Design review: a minibinder against a bacterial toxin 50 domain-containing protein

Target, a bacterial toxin 50 domain-containing protein from Staphylococcus pseudintermedius: MKNNKGIKVELNPNKQNRHQLGHKLYEDYKKKNLQKGLPIPSYTELDNNELNSFIQQKTGSGRLIASDTGEWRNKEVIDFGKDIGKVNINGKFITTKWGIVHYSKTGTHVIPKKED

Starting binder, a helical design of 64 residues: QNYSETLARNFIKAYRKVILKARGGGEEVTPEEEAEEAKIYEIVKHMSAAEIIEMIIKLQKLLQ

Backbone model:
Amino acid sequence: MKNNKGIKVELNPNKQNRHQLGHKLYEDYKKKNLQKGLPIPSYTELDNNELNSFIQQKTGSGRLIASDTGEWRNKEVIDFGKDIGKVNINGKFITTKWGIVHYSKTGTHVIPKKED
Amino acid sequence: QNYSETLARNFIKAYRKVILKARGGGEEVTPEEEAEEAKIYEIVKHMSAAEIIEMIIKLQKLLQ
């Protein structure tokens, strides 16, 4: 499914796995952040198939992130209604139902976010 | 259901919030408002995804 300029709503596993707890891509990302003195990244715990199902169900229902002039920035804040993972807030991991969905031509991915 | 229909339903949800806010609250639309929503849905579901998203963003700004 596509919208503006070929944006694909389907979850892209290669992008999502970078944020998925227990995946090698997430561990590599975490390691790089620690080497640079950056925070340990937030992560999803809900599996990719279920995340994708919620994205299909809820796309367009959340807060569409736009510029001051109203141009959509291809991001959407969604309340998934179910715990999706943990967000790192000042070194403390807090369970959350909220995520930012990132849209691109090659698909979507979700990064946990604190509740709006 | 296709992507435009999904977006159109979400446009109607945002539209409903705006009309409820405009008349000072309340939790339910009237039968007349619901009938109007159905007519609007039938129009909006045939619009492009980009147009529907633009309209949803405008409604969300009114709710801020």

The site runs from target Q56, Q57 and K58 in a helix into a loop spanning T59 to L64, where two glycines leave the backbone accessible. Target L64, A66, W72 and Y103 offer hydrophobic surface, as do I7 and V9. The starting binder meets this site with Y3 and N10 of helix 1 and I53, I56, I57 and Q60 of helix 3.

All structures and binding effects described here are computed predictions, not measurements. Each mutant is compared with the parent, meaning the best design so far, and its swaps carry forward only if it becomes the new parent.

The first mutant, L to R at position 7, ranks worse. The leucine, in helix 1, only grazes target T59 and G60, and with arginine the binder cannot be placed reliably. A long, charged side chain may be hard to fit beside this loop, though there are no dependable new contacts to confirm that.

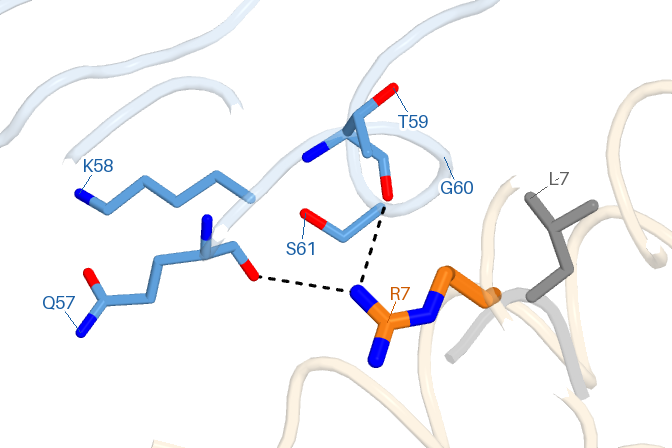
L to R at position 7, with the old side chain in gray, the new one in orange and target Q57 through S61 in blue. Throughout, dashed lines are the polar contacts of just the one model drawn; the text counts only contacts that most of the models share.

With T to S at position 6, predicted binding is stronger, and this mutant becomes the parent. The threonine in helix 1 makes only glancing contact with target Q56, Q57 and T59, whereas serine hydrogen-bonds to the Q56 backbone and rests against Q57. Binder Y3 also gains contact with target Q56, and binder I56 with target G60. Removing a methyl group plausibly lets the helix settle closer while keeping a hydroxyl available.

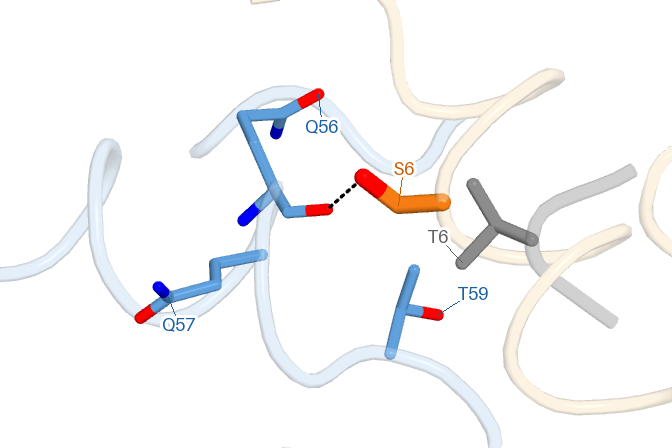
T to S at position 6, beside target Q56, Q57 and T59.

Combining A to W at position 50 with I to Q at position 53 gives a mutant that ranks far lower. Both swaps sit in helix 3, where position 50 trades target N4 for N3 and the glutamine lies against target L64 and W72, as isoleucine does. The binder shifts, and its S6 loses hold of target Q56 and Q57. A polar amide on hydrophobic surface is a likely cost, but the bulky tryptophan could also be responsible.

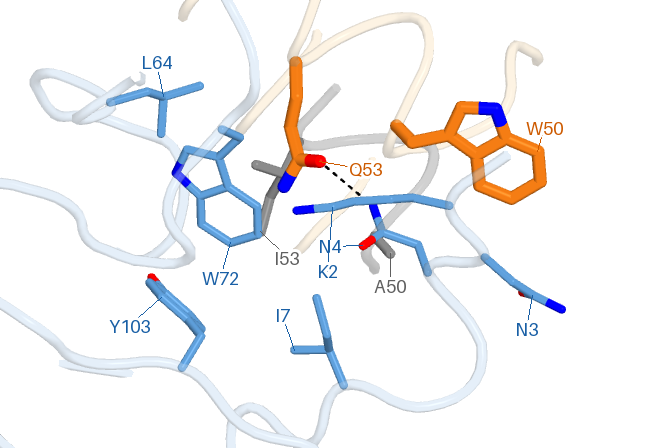
A to W at position 50 and I to Q at position 53, with target N3, N4, L64 and W72.

Swapping L to Y at position 7 lowers predicted affinity. Leucine touches target T59, while tyrosine hydrogen-bonds to it and also reaches target I7 and G60. The binder moves, however, gaining hydrogen bonds through its Y3 and N10 but losing the contacts of its S6. The ring seems to need more room than the parent's pose allows, so the added contacts bring no net benefit.

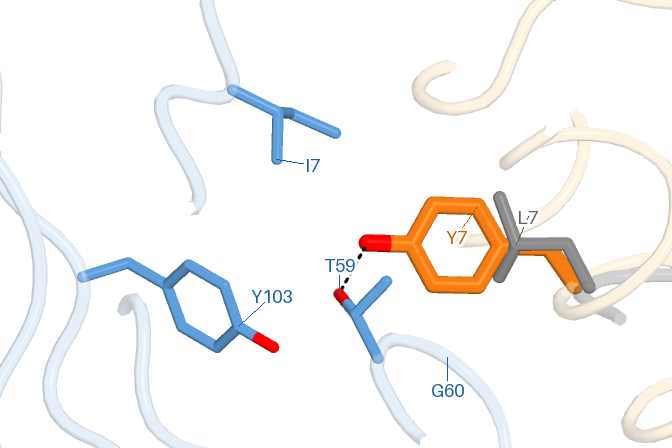
L to Y at position 7 near target I7, T59 and G60, with the old binder laid onto the new pose.

The mutant carrying N to F at position 10 and I to L at position 53 is far inferior by the score. In the parent, binder N10 hydrogen-bonds to the backbone of target T59 and lies along G60 and S61. Phenylalanine cannot make that bond, and the binder docks differently, with the ring on target L64, A66 and W72. Binder L53 keeps target L64 and W72 and adds I7 and Y103, but its own effect cannot be separated here.

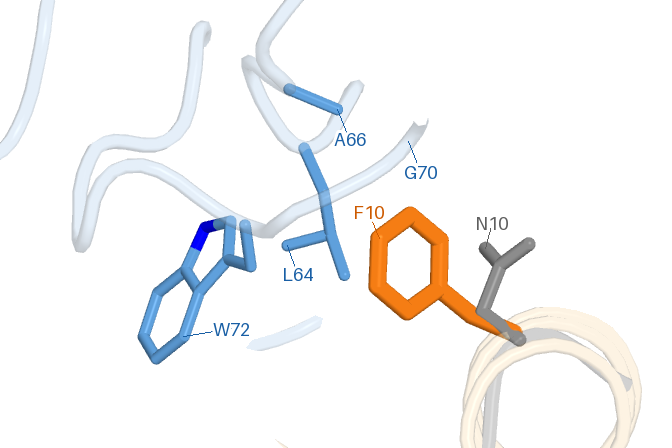
N to F at position 10 with target L64, A66 and W72, the old binder overlaid on the new pose.

On its own, N to I at position 10 makes predicted binding far weaker. The asparagine's bond to the target T59 backbone is no longer possible, and no trustworthy docking emerges. This suggests that the exposed loop backbone needs a polar partner, which a branched hydrocarbon cannot supply.

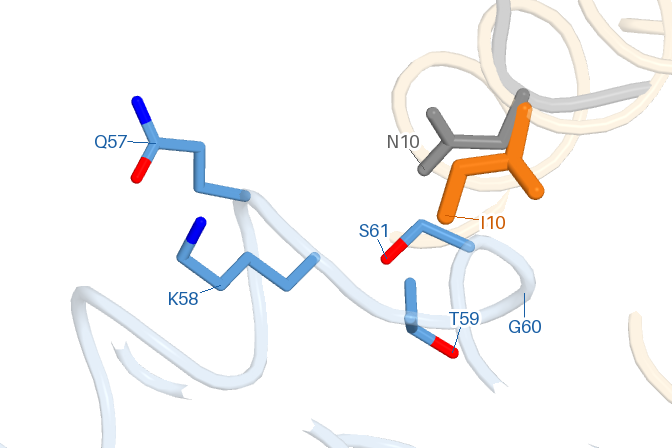
N to I at position 10 beside target Q57 through S61, with the mutant laid onto the parent's pose.

Q to S at position 1 together with I to L at position 53 ranks higher, and both swaps pass into the parent. At the binder's tip, glutamine brushes target Q56 and serine finds no lasting partner. Leucine at 53 keeps target L64 and W72 and extends to Y103, while binder E54 picks up target W72 and binder I57 picks up target A66. Leucine branches farther from the backbone than isoleucine and may fit this aromatic surface better, although neither swap is tested alone.

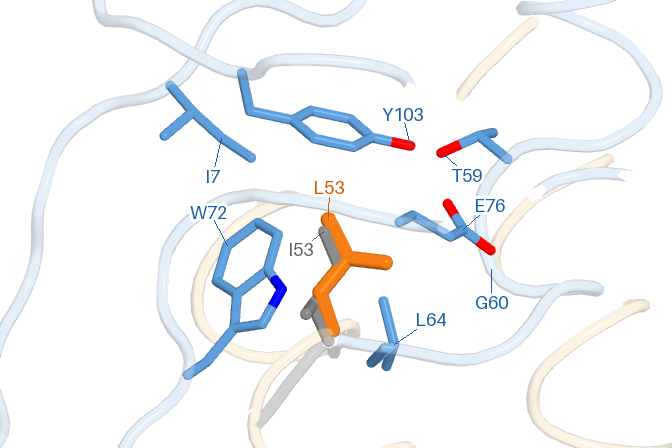
I to L at position 53, among target L64, W72 and Y103.

Predicted affinity is essentially unchanged by E to G at position 27 with I to M at position 56, so the parent stays. Position 27 lies in a binder loop and has no regular target contact in either form. Methionine at 56 covers the same target G60 and L64 as isoleucine, suggesting that either hydrophobic shape can serve.

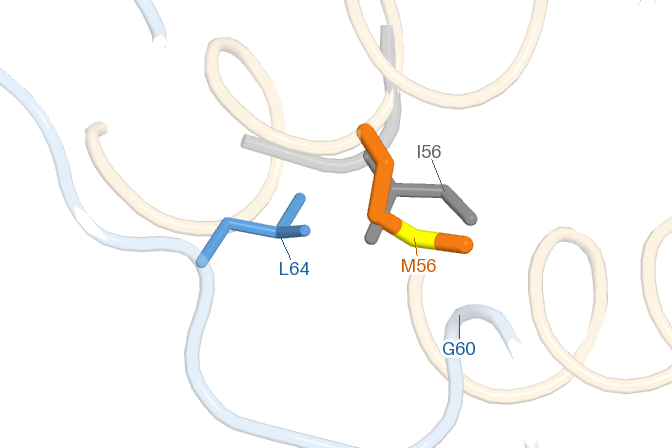
I to M at position 56, next to target G60 and L64.

E to Y at position 51 ranks about level with the parent and is not kept. The glutamate in helix 3 has no consistent partner, while tyrosine reaches target M1. Chain ends are often mobile, which may be why this contact is worth little.

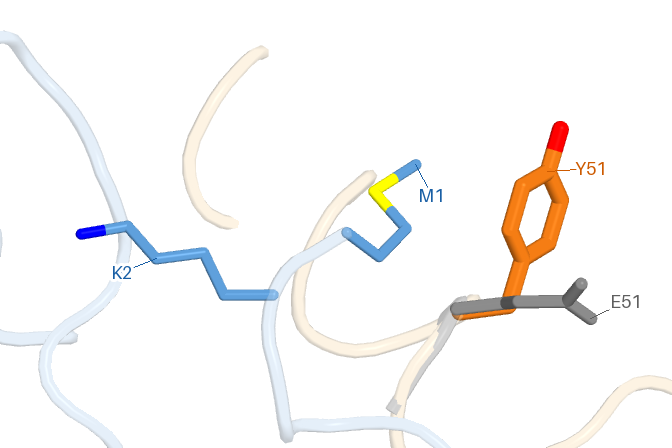
E to Y at position 51, with target M1 and K2.

The pair I to L at position 57 and K to H at position 61 is superior by the score and forms the new parent. Position 57 still sits against target L64, A66 and W72, and position 61 against target G70, while binder L53 loses touch with target L64. The contacts do not explain the gain. Leucine may fit the same hydrophobic patch more comfortably, but histidine could equally contribute.

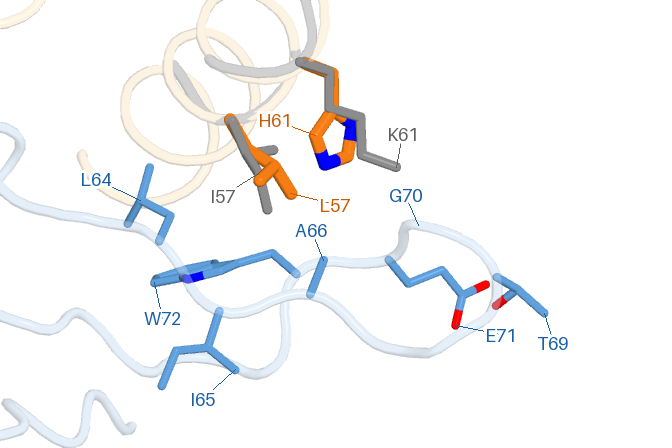
I to L at position 57 and K to H at position 61, with target L64, A66, G70 and W72.

With Y to F at position 3 and L to F at position 7, the design ranks far worse. Binder Y3 lies against target V9 and Q56, but phenylalanine there only skims Q56. The new ring at 7 keeps target T59 and takes over the contact with V9. Loss of the tyrosine hydroxyl, crowding at 7 or both may be at fault, and crowding would agree with the earlier tyrosine at 7.

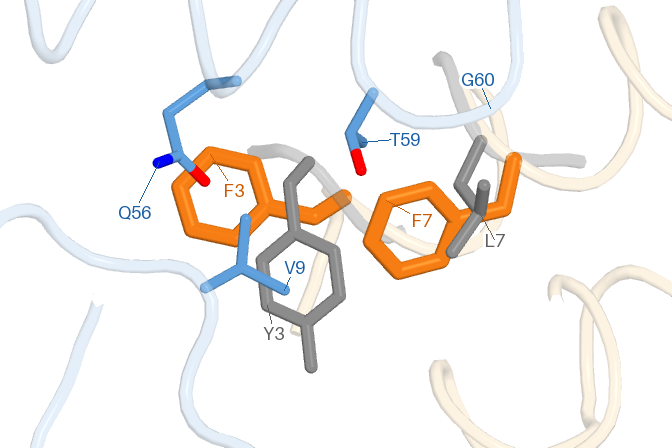
Y to F at position 3 and L to F at position 7, near target V9, Q56, T59 and G60.

A to Y at position 49 leaves predicted binding about the same, and the parent keeps alanine. The small helix 3 residue touches only target I7, whereas tyrosine spreads over N3, I7, K8 and V9. Binder Y3 also gains target E10 and an internal hydrogen bond to binder N52. There appears to be room for a ring here, but the wider footprint earns nothing.

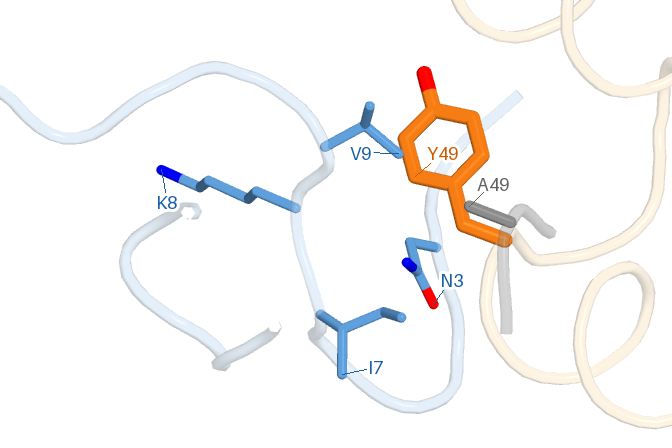
A to Y at position 49, alongside target N3, I7, K8 and V9.

Predicted affinity is far lower for Y to I at position 3 combined with Q to F at position 60. In the parent, binder Y3 contacts target V9 and Q56, and binder Q60 hydrogen-bonds to the backbone of target G62 and L64. The mutant has no reliable placement. Phenylalanine cannot replace those bonds, which is a plausible cause, though losing the ring at 3 may matter too.

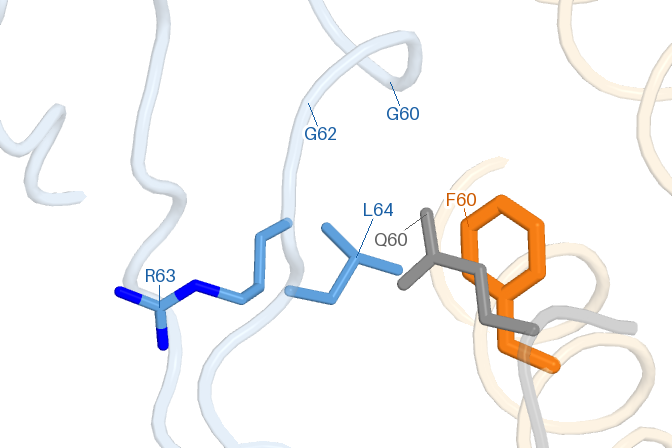
Q to F at position 60, facing target G60, G62, R63 and L64.

S to T at position 6 with H to R at position 61 is roughly equal by the score, and neither swap is carried forward. Serine in this parent rests on target Q57, and threonine adds T59 and a bond to the Q56 backbone. Meanwhile, binder N10 loses a bond it makes to the target Q57 backbone in the parent, and arginine only brushes target A66 and G70, where histidine sits against G70. Serine's earlier advantage may therefore depend on context, or the two swaps may offset each other.

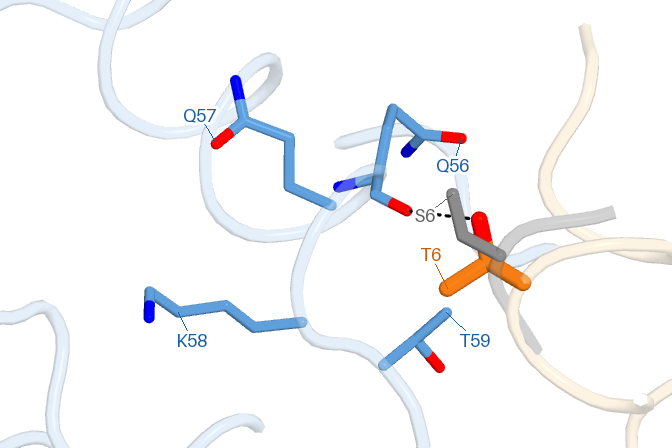
S to T at position 6, beside target Q56 through T59.

The mutant with N to A at position 2 and L to V at position 7 ranks lower. Position 2 gives up a marginal contact with target Q56, and valine touches target T59 just as leucine does. Binder S6 exchanges its packing against target Q57 for backbone bonds to Q56 and Q57. These contacts offer no clear cause, although valine is shorter and generally less favorable in a helix than leucine.

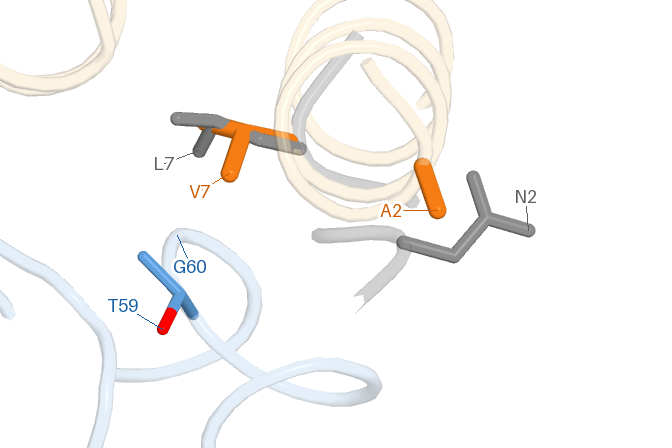
N to A at position 2 and L to V at position 7, with target T59 and G60.

A to F at position 49 plus E to W at position 54 weakens predicted binding. Position 49 expands from target I7 to include V9 and Y103, and position 54 from target W72 to include M1 and E71. Binder L53 regains target L64 but loses Y103, so the large rings may be disturbing existing packing. The tolerance of tyrosine at 49 casts some suspicion on the tryptophan without isolating it.

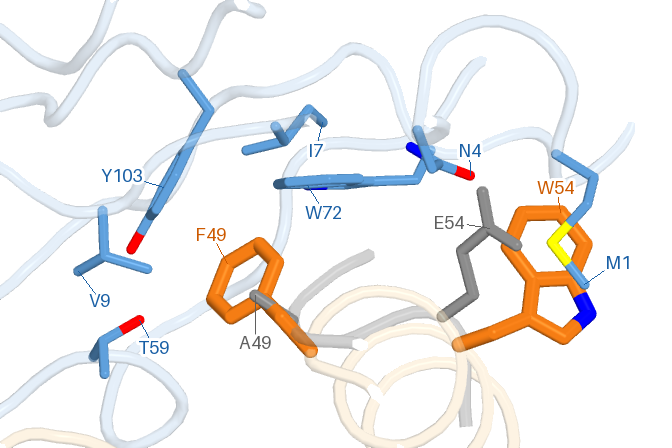
A to F at position 49 and E to W at position 54, among target M1, I7, V9, W72 and Y103.

N to T at position 10 with Q to Y at position 60 is far inferior by the score. In the parent, binder N10 bonds to the backbone of target Q57 and T59, and binder Q60 to that of target G62 and L64. With both amides replaced, the binder finds no convincing position. A hydroxyl probably cannot reproduce an amide's reach and bonding geometry, though the cost cannot be divided between the swaps.

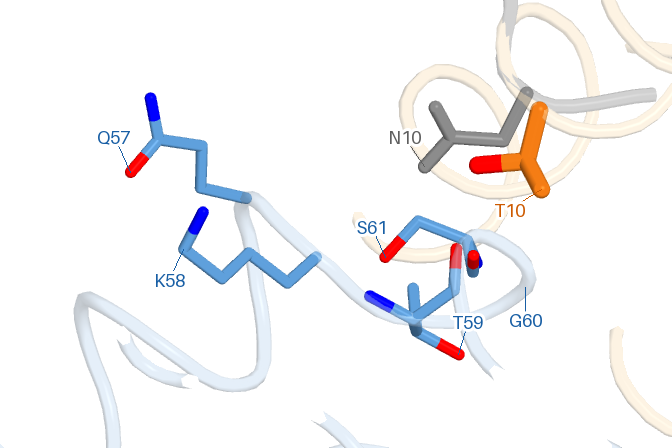
N to T at position 10 near target Q57 through S61, with the mutant overlaid on the parent's pose.

The best design overall is the last parent: SNYSESLARNFIKAYRKVILKARGGGEEVTPEEEAEEAKIYEIVKHMSAAEILEMILKLQHLLQ

It carries Q to S at position 1, T to S at position 6, I to L at positions 53 and 57, and K to H at position 61. It ranks far better than the start, and its interface is predicted with confidence. In this complex, binder S1 also hydrogen-bonds to target Q56.

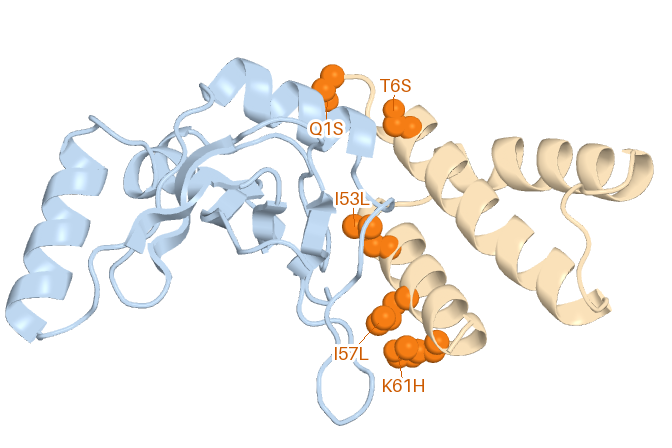
The whole final complex, with the target in pale blue, the binder in pale orange and side chains that differ from the start as orange spheres.

The predictions favor a binder that holds the target's exposed backbone with two amides, N10 at target Q57 and T59, and Q60 at target G62 and L64. The evidence is firmest for position 10, since position 60 changes only alongside other swaps. Next to these anchors, they favor medium aliphatic side chains: leucines at binder positions 53 and 57 over target L64, A66, W72 and Y103, and isoleucine or methionine at 56. The preferred design also has binder Y3 against target V9 and Q56, a small hydroxyl residue at 6, and binder L7 against target T59.

By the same predictions, the swaps to avoid are replacement of either amide and charged or aromatic residues at binder position 7. Valine at 7, glutamine at 53, tryptophan at 50 or 54, phenylalanine at 49 and loss of binder Y3 also warrant caution, although each appears only in a double mutant. Tyrosines at 49 and 51 widen the interface without raising predicted affinity, so fit at the center of the site seems to matter more than reach at its edges.